# Shaping a minibinder against a Roadblock/LAMTOR2 protein

The target is a Roadblock/LAMTOR2 domain-containing protein from Caenorhabditis.

Target sequence: MNVQQELEELMLTYEGVCAIFITDHDGGLILNVGLPASLDNSRFRQQLIVSHVTTIPQIHKLSMGGHQTTFAMYESHQIAIHSLAKYYFIVHAGCNTNTGAMLALREKLAPIANYMMSVCPPIDGDGLMPPPSYPSAAAPPPDFD

Starting binder: SKLEKLQRLVRKAAKYPVRELEKLRREGDNPEILKILIYTLRDKDTGEILTATQENVAEFRNQ

Here is the predicted structure of the unmutated complex.
């Protein structure tokens, strides 16, 4: 799977989606595709991400279950943040984009997140051999998917 | 209730982007008004999706 190509294809399928970011749970950027055409100030974009990403730990502090999605509708654009595996998938779209599509993208992004997990070996591999002992050319440990 | 707790959190979180956008406005940026904020989580006990929504969070109009 080519993650960048899969994200680009999703943006073609879902009219109005203009960018997708993948971050770790600390907000560290792993990959991005597209650029929000309405946002030309990187500080403004960073503030929007920080404002919404930093609240997800507050949801977990309620001890009621796992965060699935944060959706924010602004006057000129929409943001959806999907928690998938050890990643946040942050979707940017125009305000006229179908909001149901923003939410439904979670199901289309899940296989991509699972693939990313499978090529980044998990540390707790269910009692399997520790990841540092495998050769760098070997396939990562199997995922139970 | 669990839904009430989640709703209280989304109400608090909706005010945070407003304050950050006000800072950008004072710096000469044109801030975006947050209209809707939704949180969803999977209930660990039932497996159901809990959804909480806050609308009309544009508090700057009241200043």
């Amino acid at each position: 799977m080519n993650v960048q190509q899969e994200l680009e294809e999703l943006m073609l399928t879902y009219e109005g989606v203009c960018a997708i970011f993948i971050t770790d749970h600390d907000g560290g950027l792993i990959l991005n595709v597209g650029l929000p055409a309405s946002l030309d100030n990187s500080r403004f974009r960073q503030q929007l991400i920080v404002s919404h990403v930093t609240t997800i730990p507050q949801i977990h502090k309620l001890s009621m279950g796992g965060h699935q999605t944060t959706f924010a509708m602004y006057e000129s654009h929409q943001i959806a943040i999907h928690s998938l595996a050890k990643y946040y998938f942050i979707v940017h779209a125009g305000c006229n984009t179908n909001t149901g599509a923003m939410l439904a993208l979670r199901e289309k992004l899940a296989p991509i997140a699972n693939y990313m997990m499978s090529v980044c070996p998990p540390i707790d591999g269910d009692g399997l051999m520790p990841p540092p002992s495998y050769p760098s050319a070997a396939a990562p440990p199997p995922d139970f998917d | 209730s669990k839904l009430e707790k989640l709703q209280r959190l989304v109400r608090k979180a909706a005010k945070y982007p407003v304050r950050e956008l006000e800072k950008l406005r004072r710096e000469g940026d044109n801030p975006e008004i947050l209209k809707i904020l939704i949180y969803t989580l999977r209930d660990k006990d039932t497996g159901e999706i809990l959804t909480a929504t806050q609308e009309n969070v544009a508090e700057f109009r009241n200043q």

All structures and outcomes here are a structural model's predictions, unverified by experiment.

## Round 1: I33D/I49H

The binder's loop residue Ile33 rests on target Glu75, while Ile49, on its second strand, grazes target Gln68. Per the model, binding after I33D/I49H improves on the start, and both swaps are carried forward.

The new residues keep these contacts, although Asp33 now faces a like charge. Binder Asp29 gains a salt bridge to target Arg43, so the benefit may come indirectly from a shifted loop.

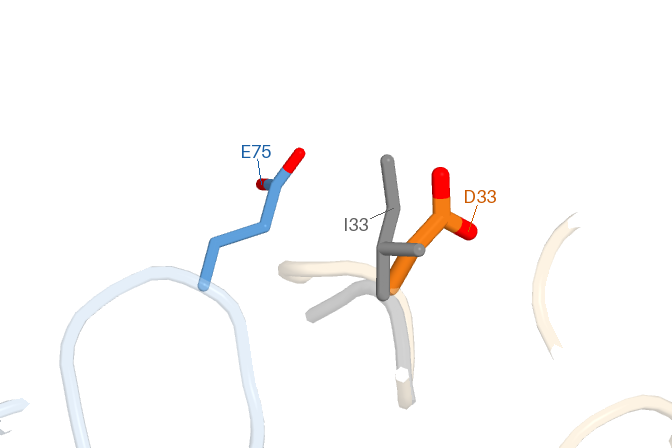
I33D beside target Glu75, with the old side chain gray, the new one orange and the target blue. Throughout, dashed lines are the polar contacts of just the one model drawn; only those that persist from model to model count as bonds in the text.

## Round 2: E32W/L41Y

The binder's loop residue Glu32 hydrogen-bonds to target Glu75, Ser76 and His77; Leu41, on its first strand, nestles against target Ile59 and Met64. With E32W/L41Y in place, predicted engagement is far worse than for the best design so far, and both are dropped.

Trp32 trades those bonds for packing around target Phe44, and Tyr41 loses target Met64. A rigid ring may fit poorly where leucine sat.

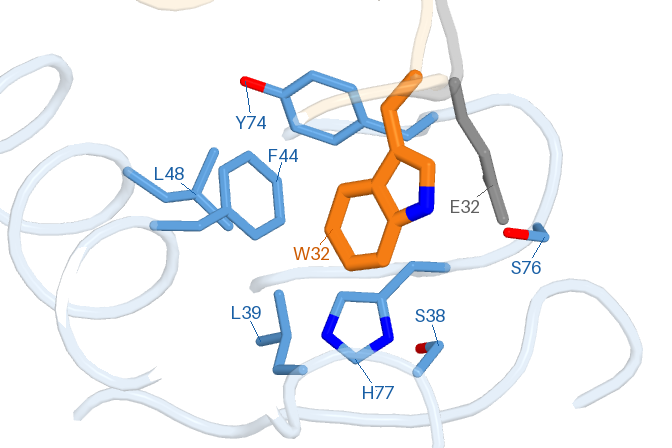
E32W among target Phe44, Leu48, Tyr74 and His77.

## Round 3: I36T/L41F

On the binder's first strand, Ile36 pairs with the backbone of target Met73, and Leu41 bridges target Ile59 and Met64. The I36T/L41F variant shows a large loss of predicted affinity and is discarded.

Thr36 keeps the pairing, but Phe41 leaves target Met64 for Gly66 and His67. Binder Lys2 and Lys44 also stop packing against that methionine, suggesting that the ring disturbs the whole patch.

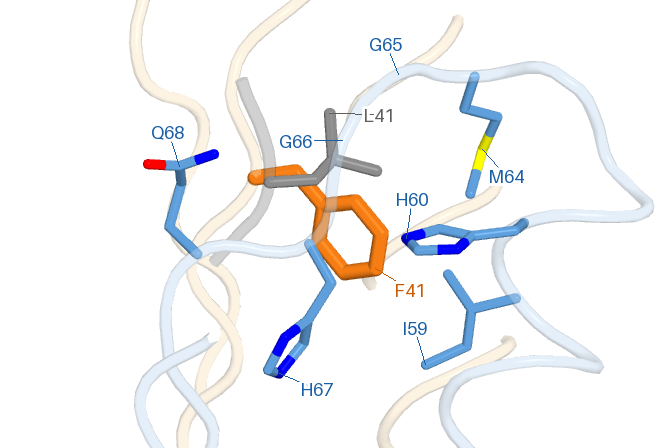
L41F near target Ile59, Met64, Gly66 and His67.

## Round 4: L34G/L41A

The binder's loop residue Leu34 covers target Ala72 and Tyr74, while Leu41 meets target Ile59 and Met64. L34G/L41A greatly weakens predicted binding and is dropped.

The model cannot place this binder reliably, so its contacts are unknown. Removing both leucine side chains probably costs important hydrophobic burial.

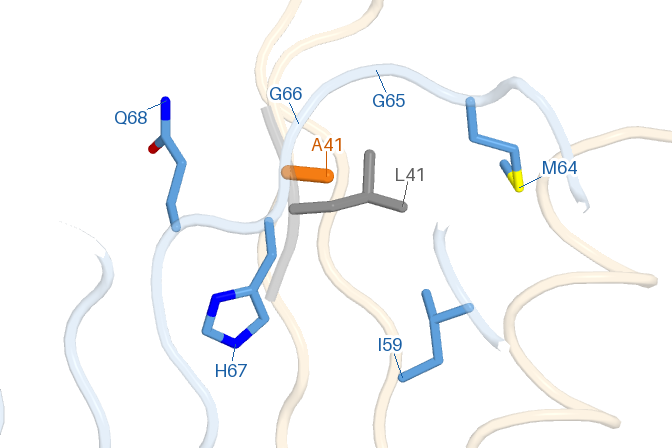
L41A with target Ile59 and Met64.

## Round 5: L34Y/I38V/T40L

Binder Leu34 touches target Ala72 and Tyr74; strand residues Ile38 and Thr40 lie against target Phe71 and Gln68, respectively. The modelled L34Y/I38V/T40L complex is much less tight than with the best design so far, which stands.

Val38 and Leu40 preserve the strand pairing, but Tyr34 loses target Ala72, and neighboring Asp33 loses its backbone bond to target Glu75. Tyrosine's bulk may displace the loop, though its effect is not isolated.

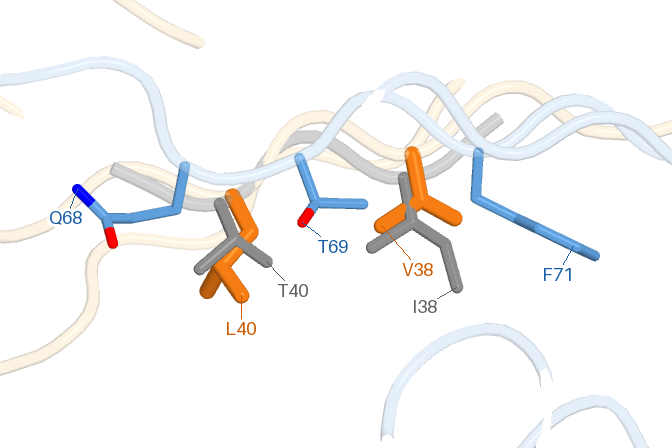
T40L and I38V opposite target Gln68, Thr69 and Phe71.

## Round 6: L6I/E32V/R42E

Leu6, on the binder's helix, brushes target Leu62 and Met64. Binder Glu32 bonds to the target loop around Ser76, and strand residue Arg42 contacts target Gly66 and Gln68. In the L6I/E32V/R42E variant, the binder's predicted hold is far weaker, so none is kept.

Ile6 meets target Met64, which binder Leu41 loses. Val32 retains only target Tyr74, while Glu42 keeps arginine's contacts. Lost packing or the charge reversal could be responsible.

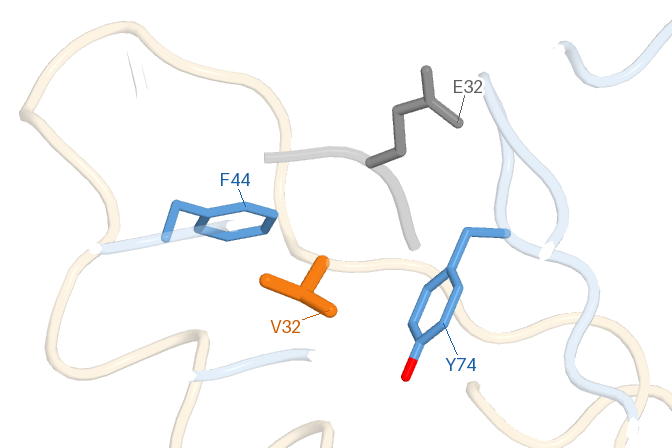
E32V near target Phe44 and Tyr74, with the old binder laid onto the new pose.

## Round 7: L6Y/D33N

Binder Leu6 skims target Leu62 and Met64, and Asp33 sits against the similarly charged target Glu75. Computed binding after L6Y/D33N falls sharply, and the pair is dropped.

Tyr6 hydrogen-bonds to the backbone of target Met64, and Asn33 to target Glu75. However, binder Lys2, Leu9 and Ala13 lose packing, so accommodating tyrosine may shift the helix. Added hydrogen bonds need not improve an interface.

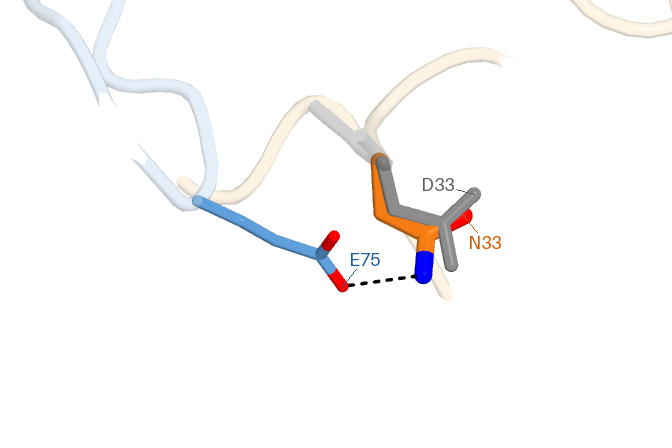
D33N beside target Glu75.

## Round 8: P17L/K23R/D29Y

In the binder's helix, Pro17 touches target Ser51 and His52, while Lys23 has no lasting contact. Its loop residue Asp29 forms a salt bridge with target Arg43. With P17L/K23R/D29Y in place, the target is predicted to be engaged better, and all three are carried forward.

Leu17 keeps proline's partners, Arg23 hydrogen-bonds to target Gln47, and Tyr29 leans on target Phe44. The helix also gains contacts with target Thr54 and Phe144. Replacing proline may regularize the helix, but no swap can be credited alone.

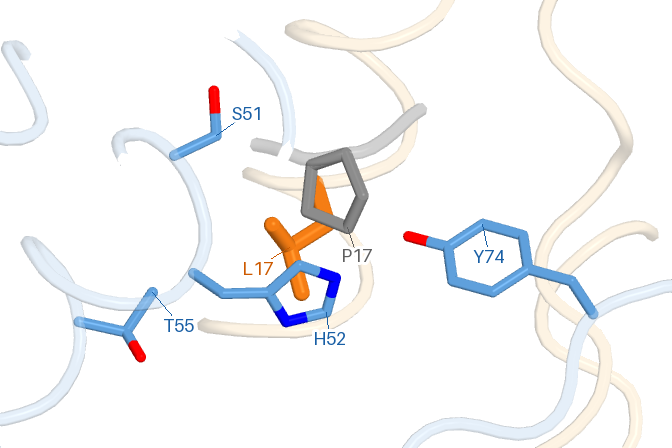
P17L near target Ser51, His52, Thr55 and Tyr74.

## Round 9: L17K/L37E

Binder Leu17 rests on target Ser51 and His52; strand residue Leu37 lightly contacts target His52 and Thr70 through Ala72. The L17K/L37E variant loses predicted affinity and is set aside.

Lys17 keeps the same partners and Glu37 remains marginal, while binder Glu20 loses its bond to target Ser51. Partly shielding two new charges from water may be costly.

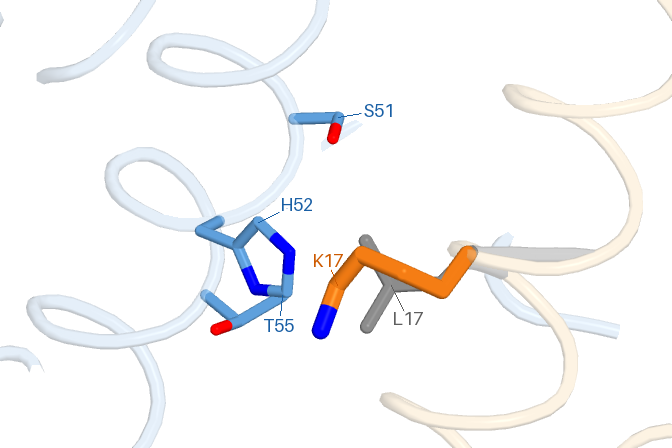
L17K near target Ser51, His52 and Thr55.

## Round 10: P31V/L41M

The binder's loop residue Pro31 touches target Phe44, and Leu41 sits against target Ile59 and Met64. P31V/L41M leaves predicted binding essentially unchanged and is not adopted.

Both new residues preserve these contacts, and Met41 adds target Gly65. Flexible, nonpolar methionine apparently substitutes for leucine more readily than a ring does.

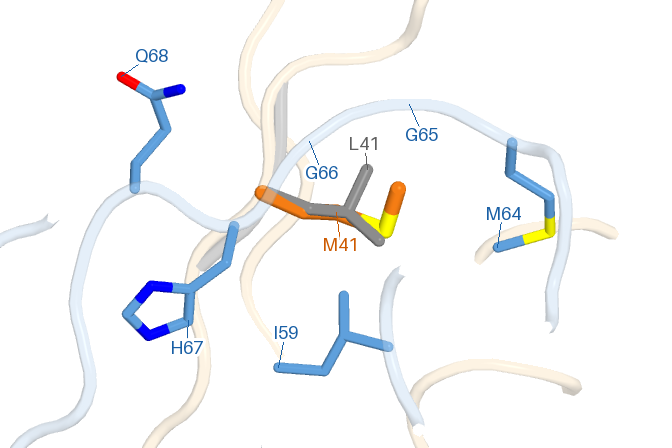
L41M among target Ile59, Met64 and Gly65.

## Round 11: R19F/L34Y/K44M

The binder's helical Arg19 bonds to the backbone of target Asp143. In its loops, Leu34 covers target Ala72 and Tyr74, and Lys44 bonds to target Ser63 and Met64. The R19F/L34Y/K44M complex is predicted to be less tight, so the swaps are dropped.

Phe19 only grazes target Phe144, Tyr34 again loses target Ala72, and Met44 gives up target Ser63. Any of these changes could contribute.

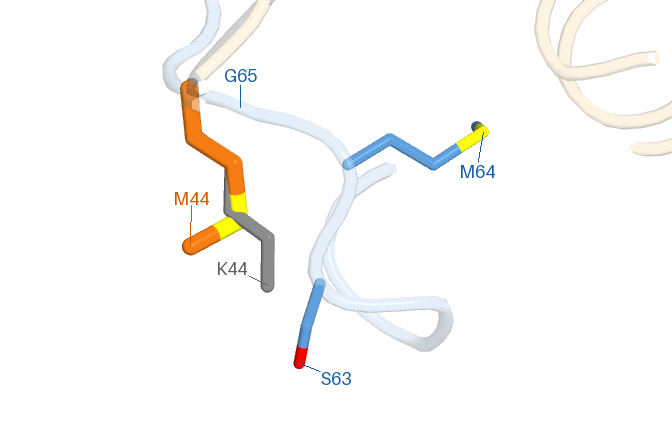
K44M beside target Ser63, Met64 and Gly65.

## Round 12: D33L/R42N

Binder Asp33 abuts target Glu75, while Arg42 pairs with the backbone of target Gly66 and touches Gln68. In the D33L/R42N variant, the modelled hold is about the same, and neither is kept.

Leu33 removes the like charge and restores backbone bonding to target Glu75; Asn42 retains arginine's contacts. Neither original charge seems essential.

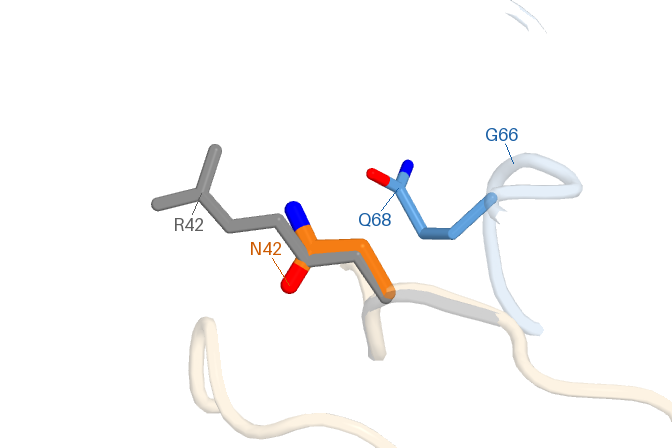
R42N beside target Gly66 and Gln68.

## Round 13: Y29I/T40H

Binder Tyr29 lies on target Phe44, and Thr40 pairs with the backbone of target Gln68 and Thr69. Per the model, binding after Y29I/T40H falls below that of the best design so far, which stands.

Both positions keep their partners, so the contacts explain little, although binder Glu27 loses its bond to target Gln47. Isoleucine may cover the phenylalanine less well than tyrosine.

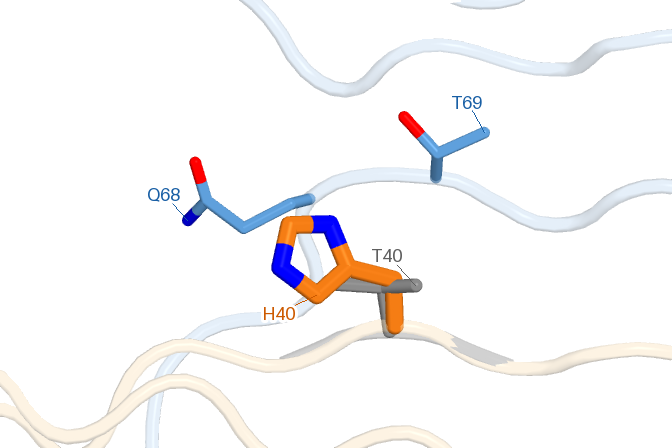
T40H opposite target Gln68 and Thr69.

## Round 14: E32F/I38V

Binder Glu32 hydrogen-bonds to target Glu75 and Ser76, and Ile38 lies along target Phe71. With E32F/I38V in place, predicted engagement is about equal, and the swaps are left out.

Phe32 spreads over target Glu75, Ser76 and His77, perhaps offsetting the lost bonds with packing. Val38 keeps isoleucine's contacts, as suits another branched, strand-favoring residue.

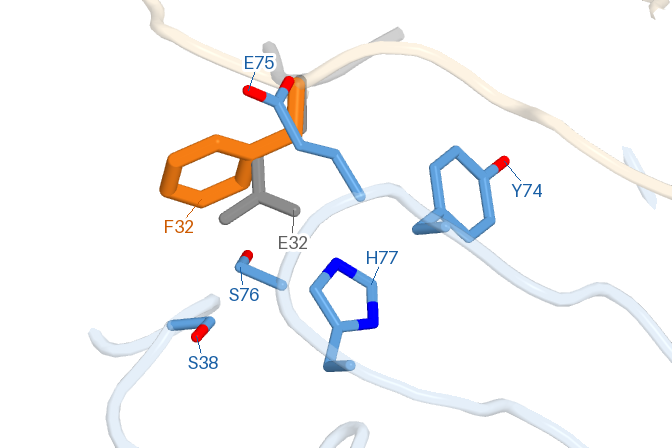
E32F near target Tyr74, Glu75, Ser76 and His77.

## Round 15: L6F/I38V/T40E

Binder Leu6 brushes target Leu62 and Met64, while Ile38 and Thr40 pair with the target strand at Phe71, Thr69 and Gln68. The L6F/I38V/T40E variant shows roughly equal predicted affinity and is not adopted.

Phe6 settles on target Leu62. Val38 and Glu40 preserve the pairing, probably because those bonds run through the backbone.

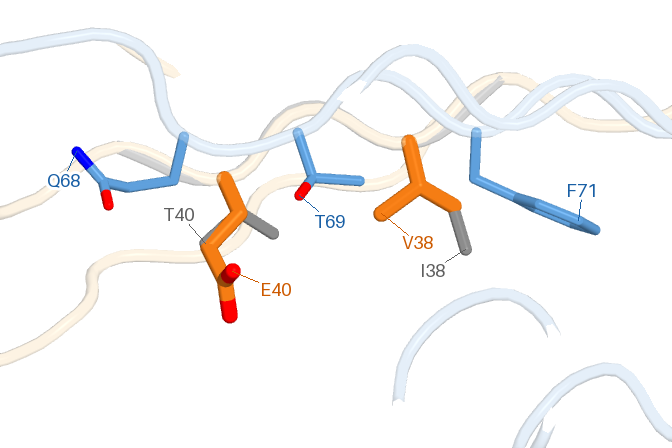
T40E and I38V opposite target Gln68, Thr69 and Phe71.

## Round 16: E32D/Y39F

Binder Glu32 bonds to target Glu75 and Ser76; strand residue Tyr39 bonds to target Thr55 and rests on Ile59 and Thr70. E32D/Y39F leaves computed binding about unchanged and is not kept.

The shorter Asp32 still bonds to target Ser76. Phe39 loses the hydrogen bond but retains the packing, suggesting that the hydroxyl is dispensable.

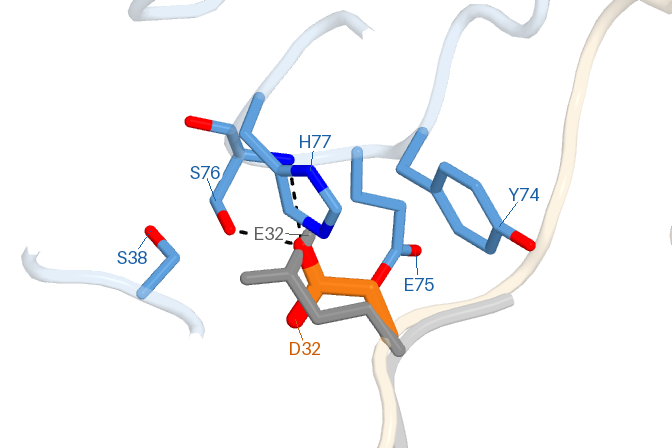
E32D near target Tyr74, Glu75 and Ser76.

## Round 17: L34R/K44R

Binder Leu34 covers target Ala72 and Tyr74, and Lys44 holds target Ser63 and Met64. The modelled L34R/K44R complex is less tight, and both are dropped.

Arg44 reproduces lysine's contacts. Arg34 hydrogen-bonds to target His52 and Tyr74 but abandons Ala72, making lost nonpolar packing the likelier cause.

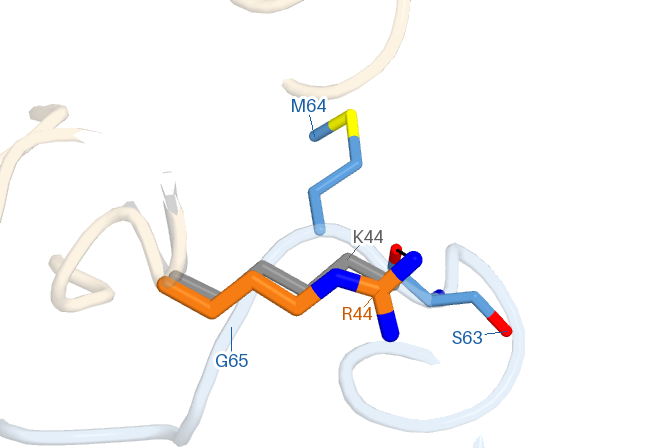
K44R beside target Ser63, Met64 and Gly65.

## Round 18: L6F/R42K

Binder Leu6 just reaches target Leu62 and Met64, and Arg42 contacts target Gly66 and Gln68. In the L6F/R42K variant, the predicted hold is much the same, so the best design so far stays.

Phe6 again meets target Leu62, apparently to little benefit, while Lys42 conserves both charge and contacts.

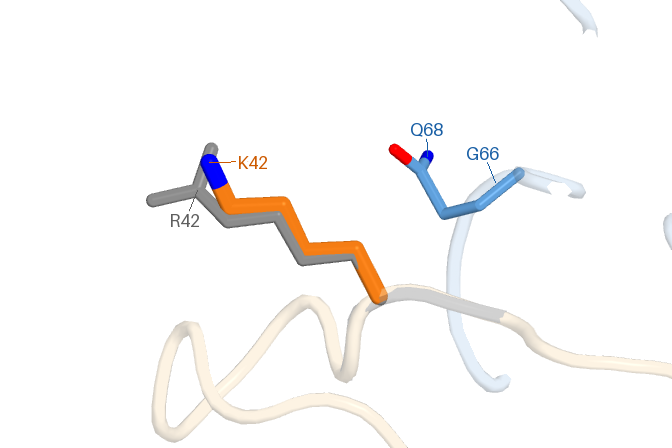
R42K beside target Gly66 and Gln68.

## Round 19: T40S/L41D/H49F

Binder Thr40 pairs with target Gln68 and Thr69, Leu41 bridges target Ile59 and Met64, and His49 grazes target Gln68. Per the model, binding after T40S/L41D/H49F drops steeply, and all three are discarded.

Ser40 loses the pairing, Asp41 leaves the hydrophobic patch for target Gly66, and Phe49 finds no stable partner. A carboxylate probably resists burial here, pulling the strand's end out of place.

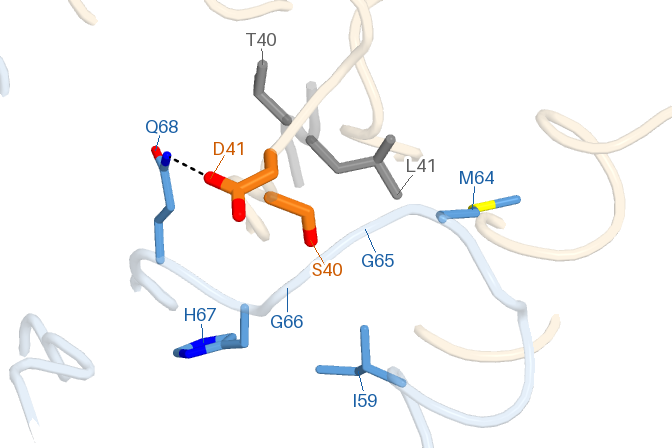
L41D and T40S near target Ile59, Met64, Gly66 and Gln68, with the old binder laid onto the new pose.

## The best design and what the target wants

The overall best is the Round 8 design, I33D/I49H/P17L/K23R/D29Y, predicted to bind far better than the start.

Its sequence: SKLEKLQRLVRKAAKYLVRELERLRREGYNPEDLKILIYTLRDKDTGEHLTATQENVAEFRNQ

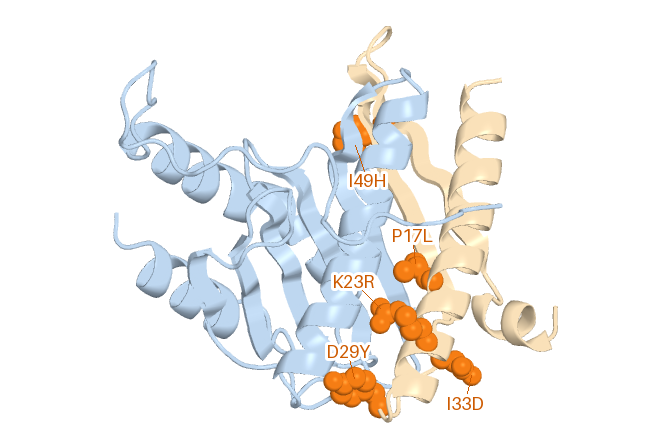
The whole final complex, with the target pale blue, the binder pale orange and side chains that differ from the start as orange spheres.

The predictions favor a binder whose strand, from Lys35 to Arg42, pairs with the target's backbone, with an aliphatic side chain near each end. Position 41 suits leucine or methionine against target Ile59 and Met64, and position 34 suits leucine against target Ala72 and Tyr74. They argue against rings, alanine or aspartate at 41, and glycine, tyrosine or arginine at 34. Because swaps always came in groups, these preferences are inferred.

Along the binder's helix and following loop, the model favors Leu17, Arg23 and Tyr29 together, facing the target helix from Phe44 to His52. It disfavors charging binder positions 17 and 37 together, and accepts either tyrosine or phenylalanine at 39.

Binder positions 6, 32, 33, 38, 40 and 42 tolerate some variation, though Tyr6, Val32 and Glu42 each appeared in much weaker predicted binders. Overall, the predictions favor preserving strand pairing and snug nonpolar packing over adding hydrogen bonds at their expense.